Target: N-(5'-phosphoribosyl)anthranilate isomerase from Listeria welshimeri serovar 6b.

Target sequence: MIVKICGLKKAVDVQAAVENGADMIGFVFAKSKRQVTIEQAHELAKNIPTNIKKVGVFVNPTEEELTAAIKGVPLDIVQLHGQEPTSQAERTDAEVIKAFPVKEGKLPDNISDYKNAYILLDAPAEEYEGGSGKTFDWDKINSDVLLKNKLIIAGGLNAENVQEAIHRFEPYGVDISSGVETNGEKDPEKIEIFIKTAKGVE

Starting minibinder: QKEAEKQLRKDFEDFADYLKKEKEKYKNFDDDSQSLYLSSEVSAFLKRMKDKYGEKIKNFDEIKDEYDKKFDKIILSQ

All structures and outcomes described here were computed predictions, not experimental measurements.

## Round 1: Tyr37 and Ser40

Tryptophan in place of the binder's Tyr37, with asparagine in place of Ser40, was predicted to be neutral for binding. The indole kept the hydrogen bonds to target His81 and Asp122 and also reached Ala99 and Phe100. Asn40 still bonded to target Asn60 and added the Gln83 backbone. These extra contacts brought no advantage, so the starting design remained the incumbent.

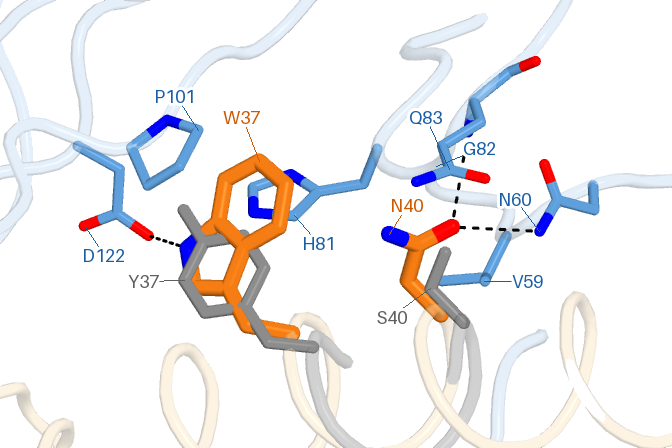
Trp37 and Asn40 near target Asn60, His81, Gln83 and Asp122, with old side chains gray, new ones orange and target residues blue. Dashes in these pictures mark polar contacts in a single prediction; the description keeps to bonds found in a majority of the models.

## Round 2: Ser43 and Leu76

Alanine in place of Ser43 and asparagine in place of Leu76 brought a large predicted loss in complex formation. Ala43 could not keep serine's hydrogen bond to target Asn60, and Asn76, on the third helix, gave up leucine's contact with target Ser32. Binder Asn28 also lost its bond to target Glu126. Either substitution could have been responsible, and both were discarded.

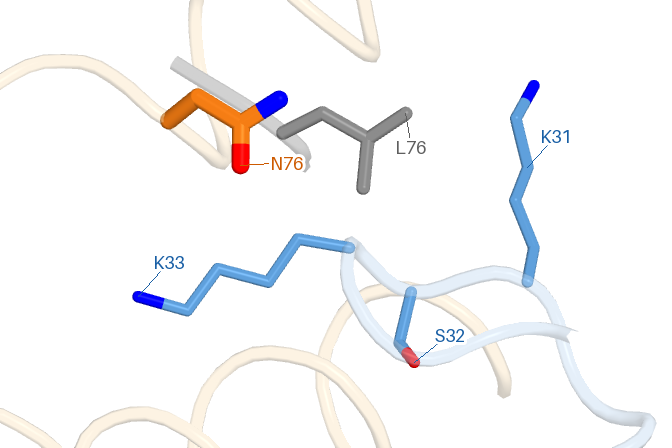
Asparagine in place of Leu76, with target Lys31, Ser32 and Lys33.

## Round 3: Phe29, Ser33 and Leu36

With glutamate in place of each of Phe29, Ser33 and Leu36, the computed verdict was much worse binding. The binder could not be placed reliably. In the incumbent, Phe29 lay against target Pro101 and Pro124, Ser33 bonded to Asp122, and Leu36 covered Val59 and His81. Carboxylates probably suited neither the nonpolar surfaces nor the acidic Asp122.

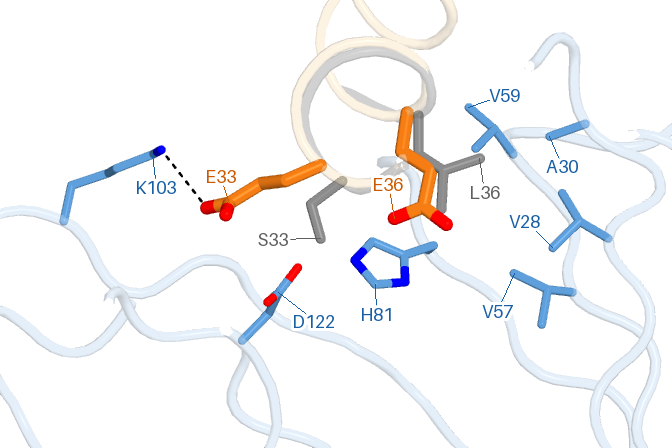
Glutamate in place of Ser33 and Leu36, with target Val57, Val59, His81 and Asp122.

## Round 4: Phe29, Asp32 and Leu36

For valine in place of Phe29, phenylalanine in place of Asp32 and histidine in place of Leu36, predicted binding was far lower. Again there was no trustworthy complex to inspect. Asp32 had paired with target Arg34 and bonded to Ser32 and Ser177. Removing that network while shrinking one hydrophobic side chain and making another polar may have been too much together.

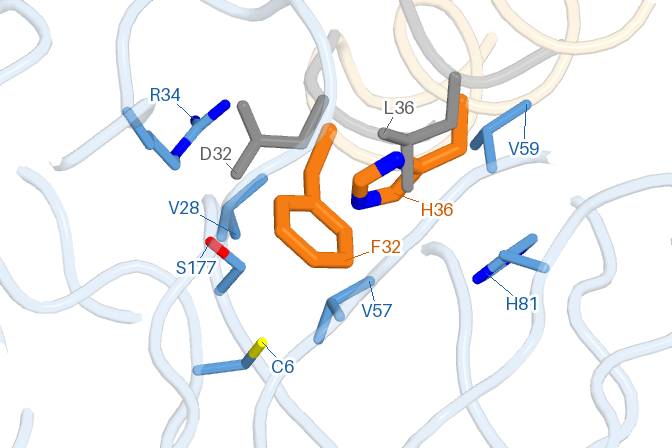
Binder substitutions Phe32 and His36, with target Arg34, Val59, His81 and Ser177.

## Round 5: Phe29, Asp32 and Tyr37

The variant with valine in place of Phe29, lysine in place of Asp32 and phenylalanine in place of Tyr37 was predicted to engage the target about as strongly as the incumbent, which stayed. Val29 lost steady contact, and Phe37 left target His81 and Asp122 for Lys103. Lys32, though near target Lys4, formed a salt bridge with Asp175 and lay along Cys6 and Val28, possibly offsetting those losses.

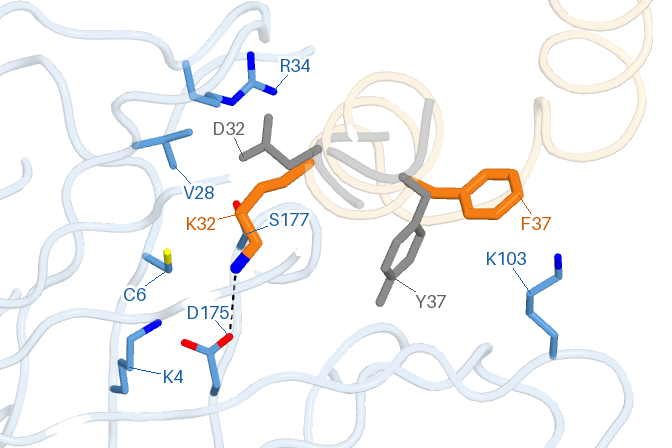
Binder substitutions Lys32 and Phe37, with target Lys4, Arg34, Lys103 and Asp175.

## Round 6: Asp31 and Leu76

Tyrosine in place of Asp31, with asparagine in place of Leu76, hurt predicted binding. Tyr31 rested against target Lys33 but could not reproduce aspartate's salt bridges to Lys33 and Arg34. Asn76 again lost target Ser32. Both variants carrying Asn76 had fallen behind, suggesting that leucine mattered there, although neither isolated it.

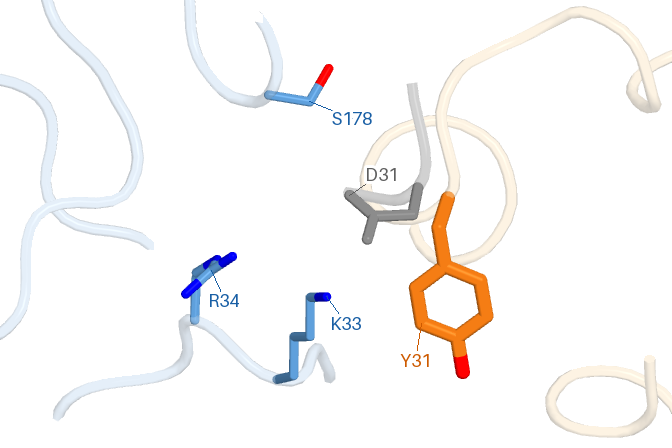
Tyrosine in place of Asp31, with target Lys33, Arg34 and Ser178.

## Round 7: Asp32 and Ser35

Glutamate in place of Asp32 and phenylalanine in place of Ser35 led to a loss in modelled complex formation. The longer acid kept the salt bridge to target Arg34 but missed the hydrogen bond to Ser177. Phe35 met target Lys31 instead of Ser32, and binder Asp30 lost its bond to the target's Ser178 backbone. The added bulk may have unsettled this polar region.

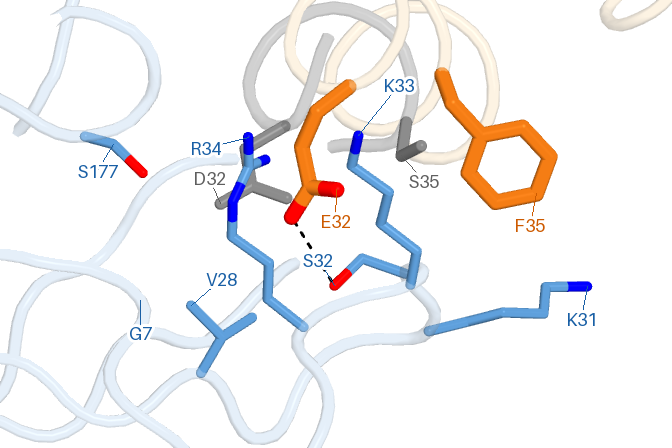
Binder substitutions Glu32 and Phe35, with target Lys31, Ser32, Arg34 and Ser177.

## Round 8: Glu22 and Asn28

With arginine in place of Glu22 and tyrosine in place of Asn28, the predicted binding verdict was steady, and neither was adopted. Arg22 gave up the salt bridge to target Lys103, while Tyr28 traded a hydrogen bond to target Glu126 for contact with Pro124. Those polar links were perhaps dispensable, or the ring compensated.

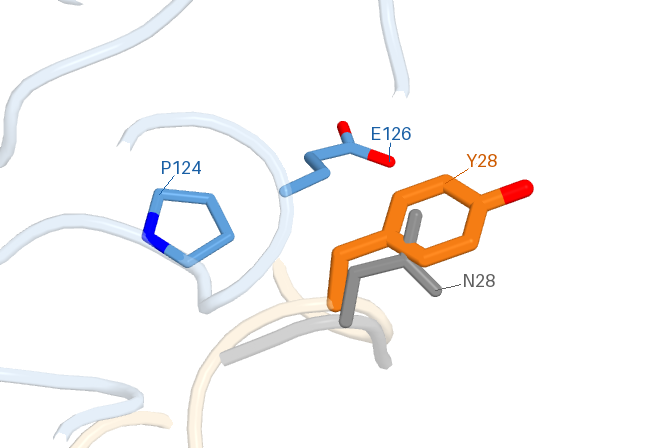
Tyrosine in place of Asn28, with target Pro124 and Glu126.

## Round 9: Asp32 and Ser35

For glycine in place of Asp32 and glutamine in place of Ser35, expected binding held level, leaving the incumbent in place. Gly32 only grazed target Arg34, but binder Asp30 took over the salt bridge. Gln35 kept contact with target Ser32 and bonded to the Lys33 backbone. Neighbouring side chains apparently covered for the missing aspartate.

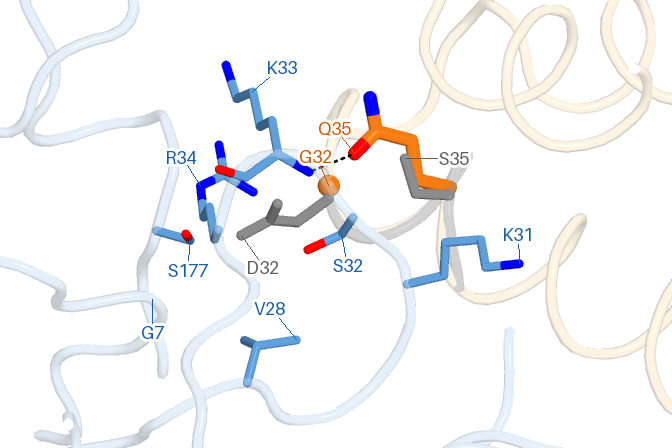
Binder substitutions Gly32 and Gln35, with target Ser32, Lys33 and Arg34.

## Round 10: Ser33, Ser39 and Ser40

The variant with tyrosine in place of Ser33, glutamate in place of Ser39 and histidine in place of Ser40 was modelled as engaging less strongly than the incumbent. Tyr33 exchanged the hydrogen bond to target Asp122 for bonds to Lys4 and Asp175. Glu39 leaned on target Lys31, and His40 added a bond to Gln83. However, binder Asp31 lost its salt bridge to target Arg34, and Asp32 its bond to target Ser32. That disruption may have outweighed the gains.

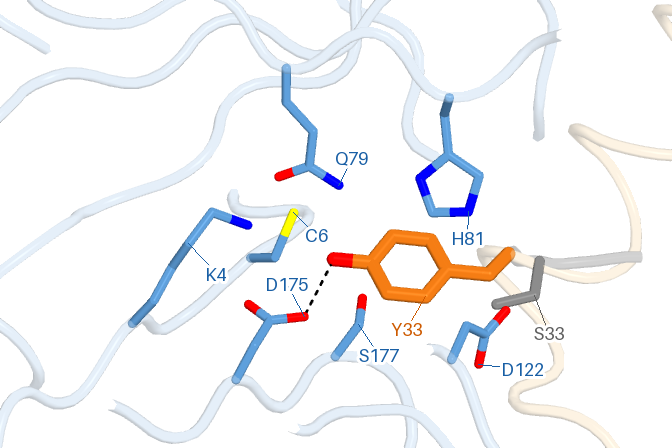
Tyrosine in place of Ser33, with target Lys4, His81, Asp122 and Asp175.

## Round 11: Asp11, Lys47 and Asp68

Leucine in place of Asp11, isoleucine in place of Lys47 and glutamate in place of Asp68 helped predicted binding, and this design became the incumbent. The positions, one on each helix, had no lasting target contact before or after. Elsewhere, binder Asp30, Leu36 and Tyr37 gained target Gly155, Val57 and Lys103 respectively, while Phe29 and Asp32 shed some contacts. An effect on the binder's own fold was possible, but the contacts did not explain the gain.

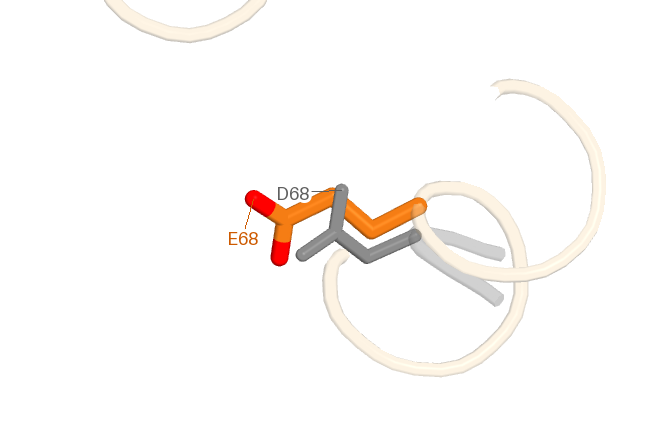
Glutamate in place of Asp68, with no target residue near enough to draw.

## Round 12: Phe29 and Ser39

Valine in place of Phe29 and histidine in place of Ser39 meant a predicted loss in complex formation against the new incumbent. Val29 reached target Pro124 but no longer Pro101. His39 touched target Lys31 but lacked serine's bond to its backbone and contact with Val59. Valine had been tolerated in round 5, so the cost may have come from histidine or depended on context.

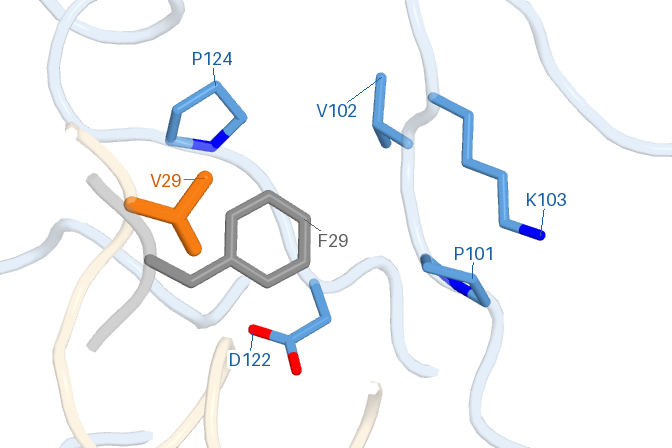
Valine in place of Phe29, with target Pro101, Asp122 and Pro124.

## Round 13: Asp30, Glu41 and Gln78

With glutamate in place of Asp30, leucine in place of Glu41 and asparagine in place of Gln78, the computed binding verdict was unchanged. Glu30 preserved the hydrogen bonds to target Ser178, and position 41 still only brushed Gln83. Asn78 gained a bond to target Lys33, perhaps worth little at a chain end. None was retained.

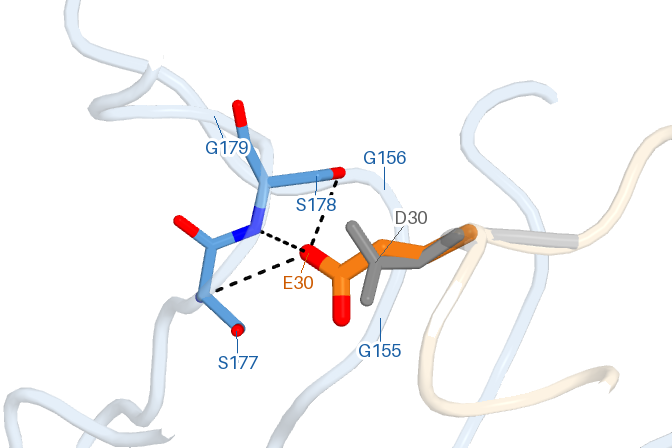
Glutamate in place of Asp30, with target Gly155, Ser177 and Ser178.

## Round 14: Asp32, Ser35 and Ser43

For threonine in place of Asp32, tyrosine in place of Ser35 and histidine in place of Ser43, predicted binding was much lower. Thr32 lost the bond to target Ser177 and scarcely reached Arg34, whereas Tyr35 and His43 kept their target partners, Ser32 and Asn60. Because Asp32 had been replaceable in some combinations, the bulky rings may have contributed.

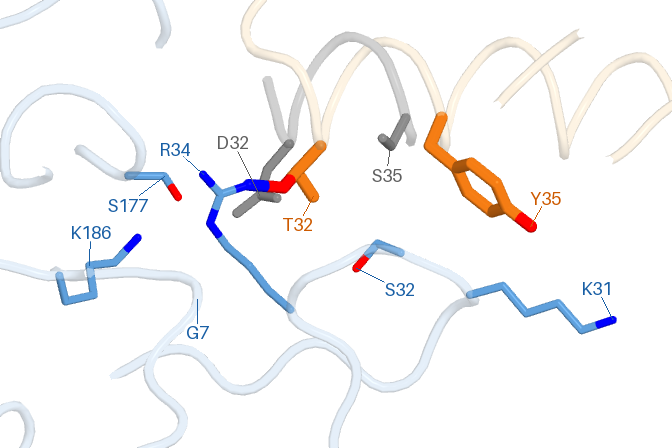
Binder substitutions Thr32 and Tyr35, with target Ser32, Arg34 and Ser177.

## Round 15: Asp31 and Ser35

The variant with glutamate in place of Asp31 and glutamine in place of Ser35 was expected to engage about as strongly as the incumbent, and was set aside. Glu31 preserved the salt bridge to target Lys33, and Gln35 again bonded to that residue's backbone. Both seemed compatible with this polar loop of the target.

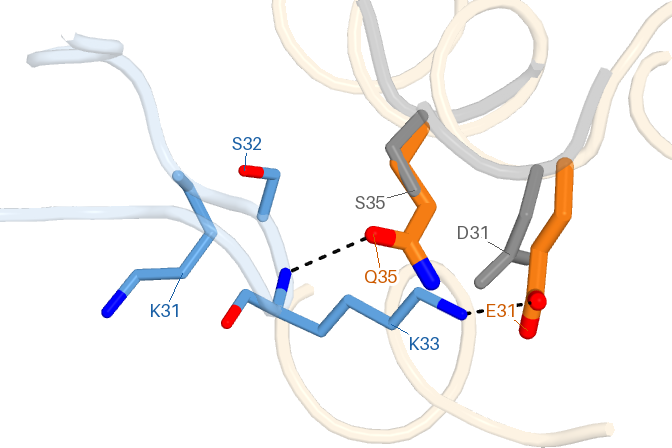
Binder substitutions Glu31 and Gln35, with target Lys31, Ser32 and Lys33.

## Round 16: Phe29, Asp31 and Leu36

Tyrosine in place of both Phe29 and Leu36, with asparagine in place of Asp31, was neutral for predicted binding, so the incumbent stood. Tyr29 kept the target's prolines and bonded to its Val102 backbone, while Tyr36 extended leucine's footprint to target Val28 and Ala30. Asn31 lost the salt bridge to target Lys33, which may have cancelled those gains.

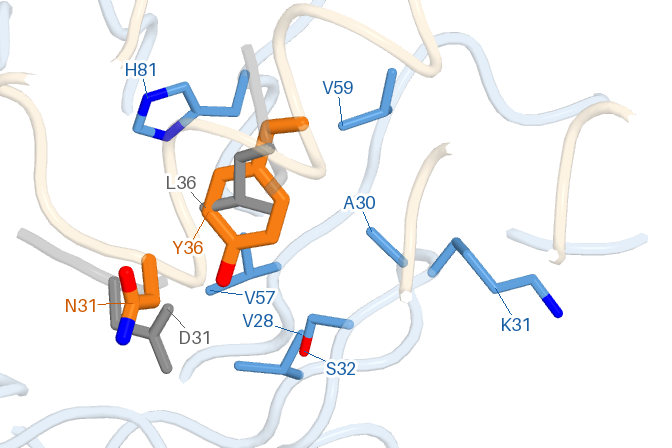
Binder substitutions Tyr36 and Asn31, with target Val28, Ala30, Val57 and His81.

## Round 17: Asp30 and Lys58

Alanine in place of Asp30 and serine in place of Lys58 produced a predicted gain in complex formation, and both were kept. Ala30 stayed against target Gly155 but gave up the hydrogen bonds to Ser178. Position 58, also in a loop, had no stable target contact either way. Alanine may have spared the cost of stripping water from a carboxylate, but neither substitution was tested alone.

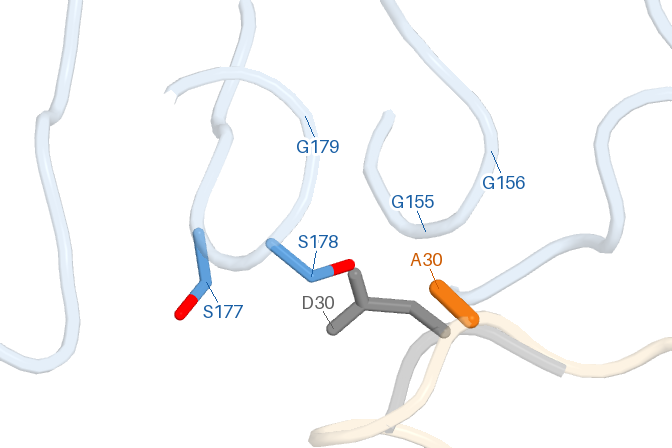
Alanine in place of Asp30, with target Gly155 and Ser178.

## What the predictions favored

The best design came from round 17 and carried Leu11, Ala30, Ile47, Ser58 and Glu68. Its predicted binding surpassed the start's, with a confidently modelled interface.

Final minibinder: QKEAEKQLRKLFEDFADYLKKEKEKYKNFADDSQSLYLSSEVSAFLIRMKDKYGEKISNFDEIKDEYEKKFDKIILSQ

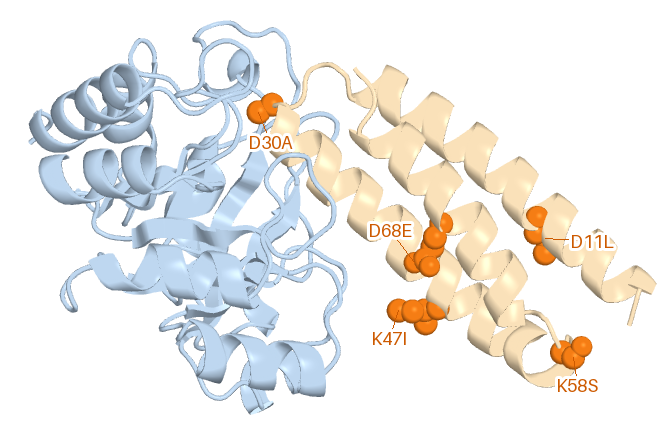
The whole final complex, with the target pale blue, the binder pale orange and side chains differing from the start as orange spheres.

The second helix and the loop before it carried most of the interface, yet both gains came from rounds that removed charged side chains, mostly away from the target. Extra contacts alone did not reliably help.

The predictions favored an aromatic ring at binder position 29 against target Pro101 and Pro124, and leucine or tyrosine at 36 over Val57 and His81. Acids at 31 and 32 suited the target's Lys33 and Arg34, although they, like the ring at 29, could be replaced when other contacts appeared. Position 37 tolerated several aromatics. Serines at 33, 39, 40 and 43 supplied compact hydrogen bonds to target Asp122, the Lys31 backbone, Gln83 and Asn60 respectively. On the third helix, Asp72 paired with target Lys31, and Leu76 covered the same loop.

The predictions disfavored aromatics at 35, larger residues at 33 or 39, glutamate or histidine at 36, replacement of Ser43, and asparagine at 76. Each appeared only alongside other substitutions, so these remained inferred cautions.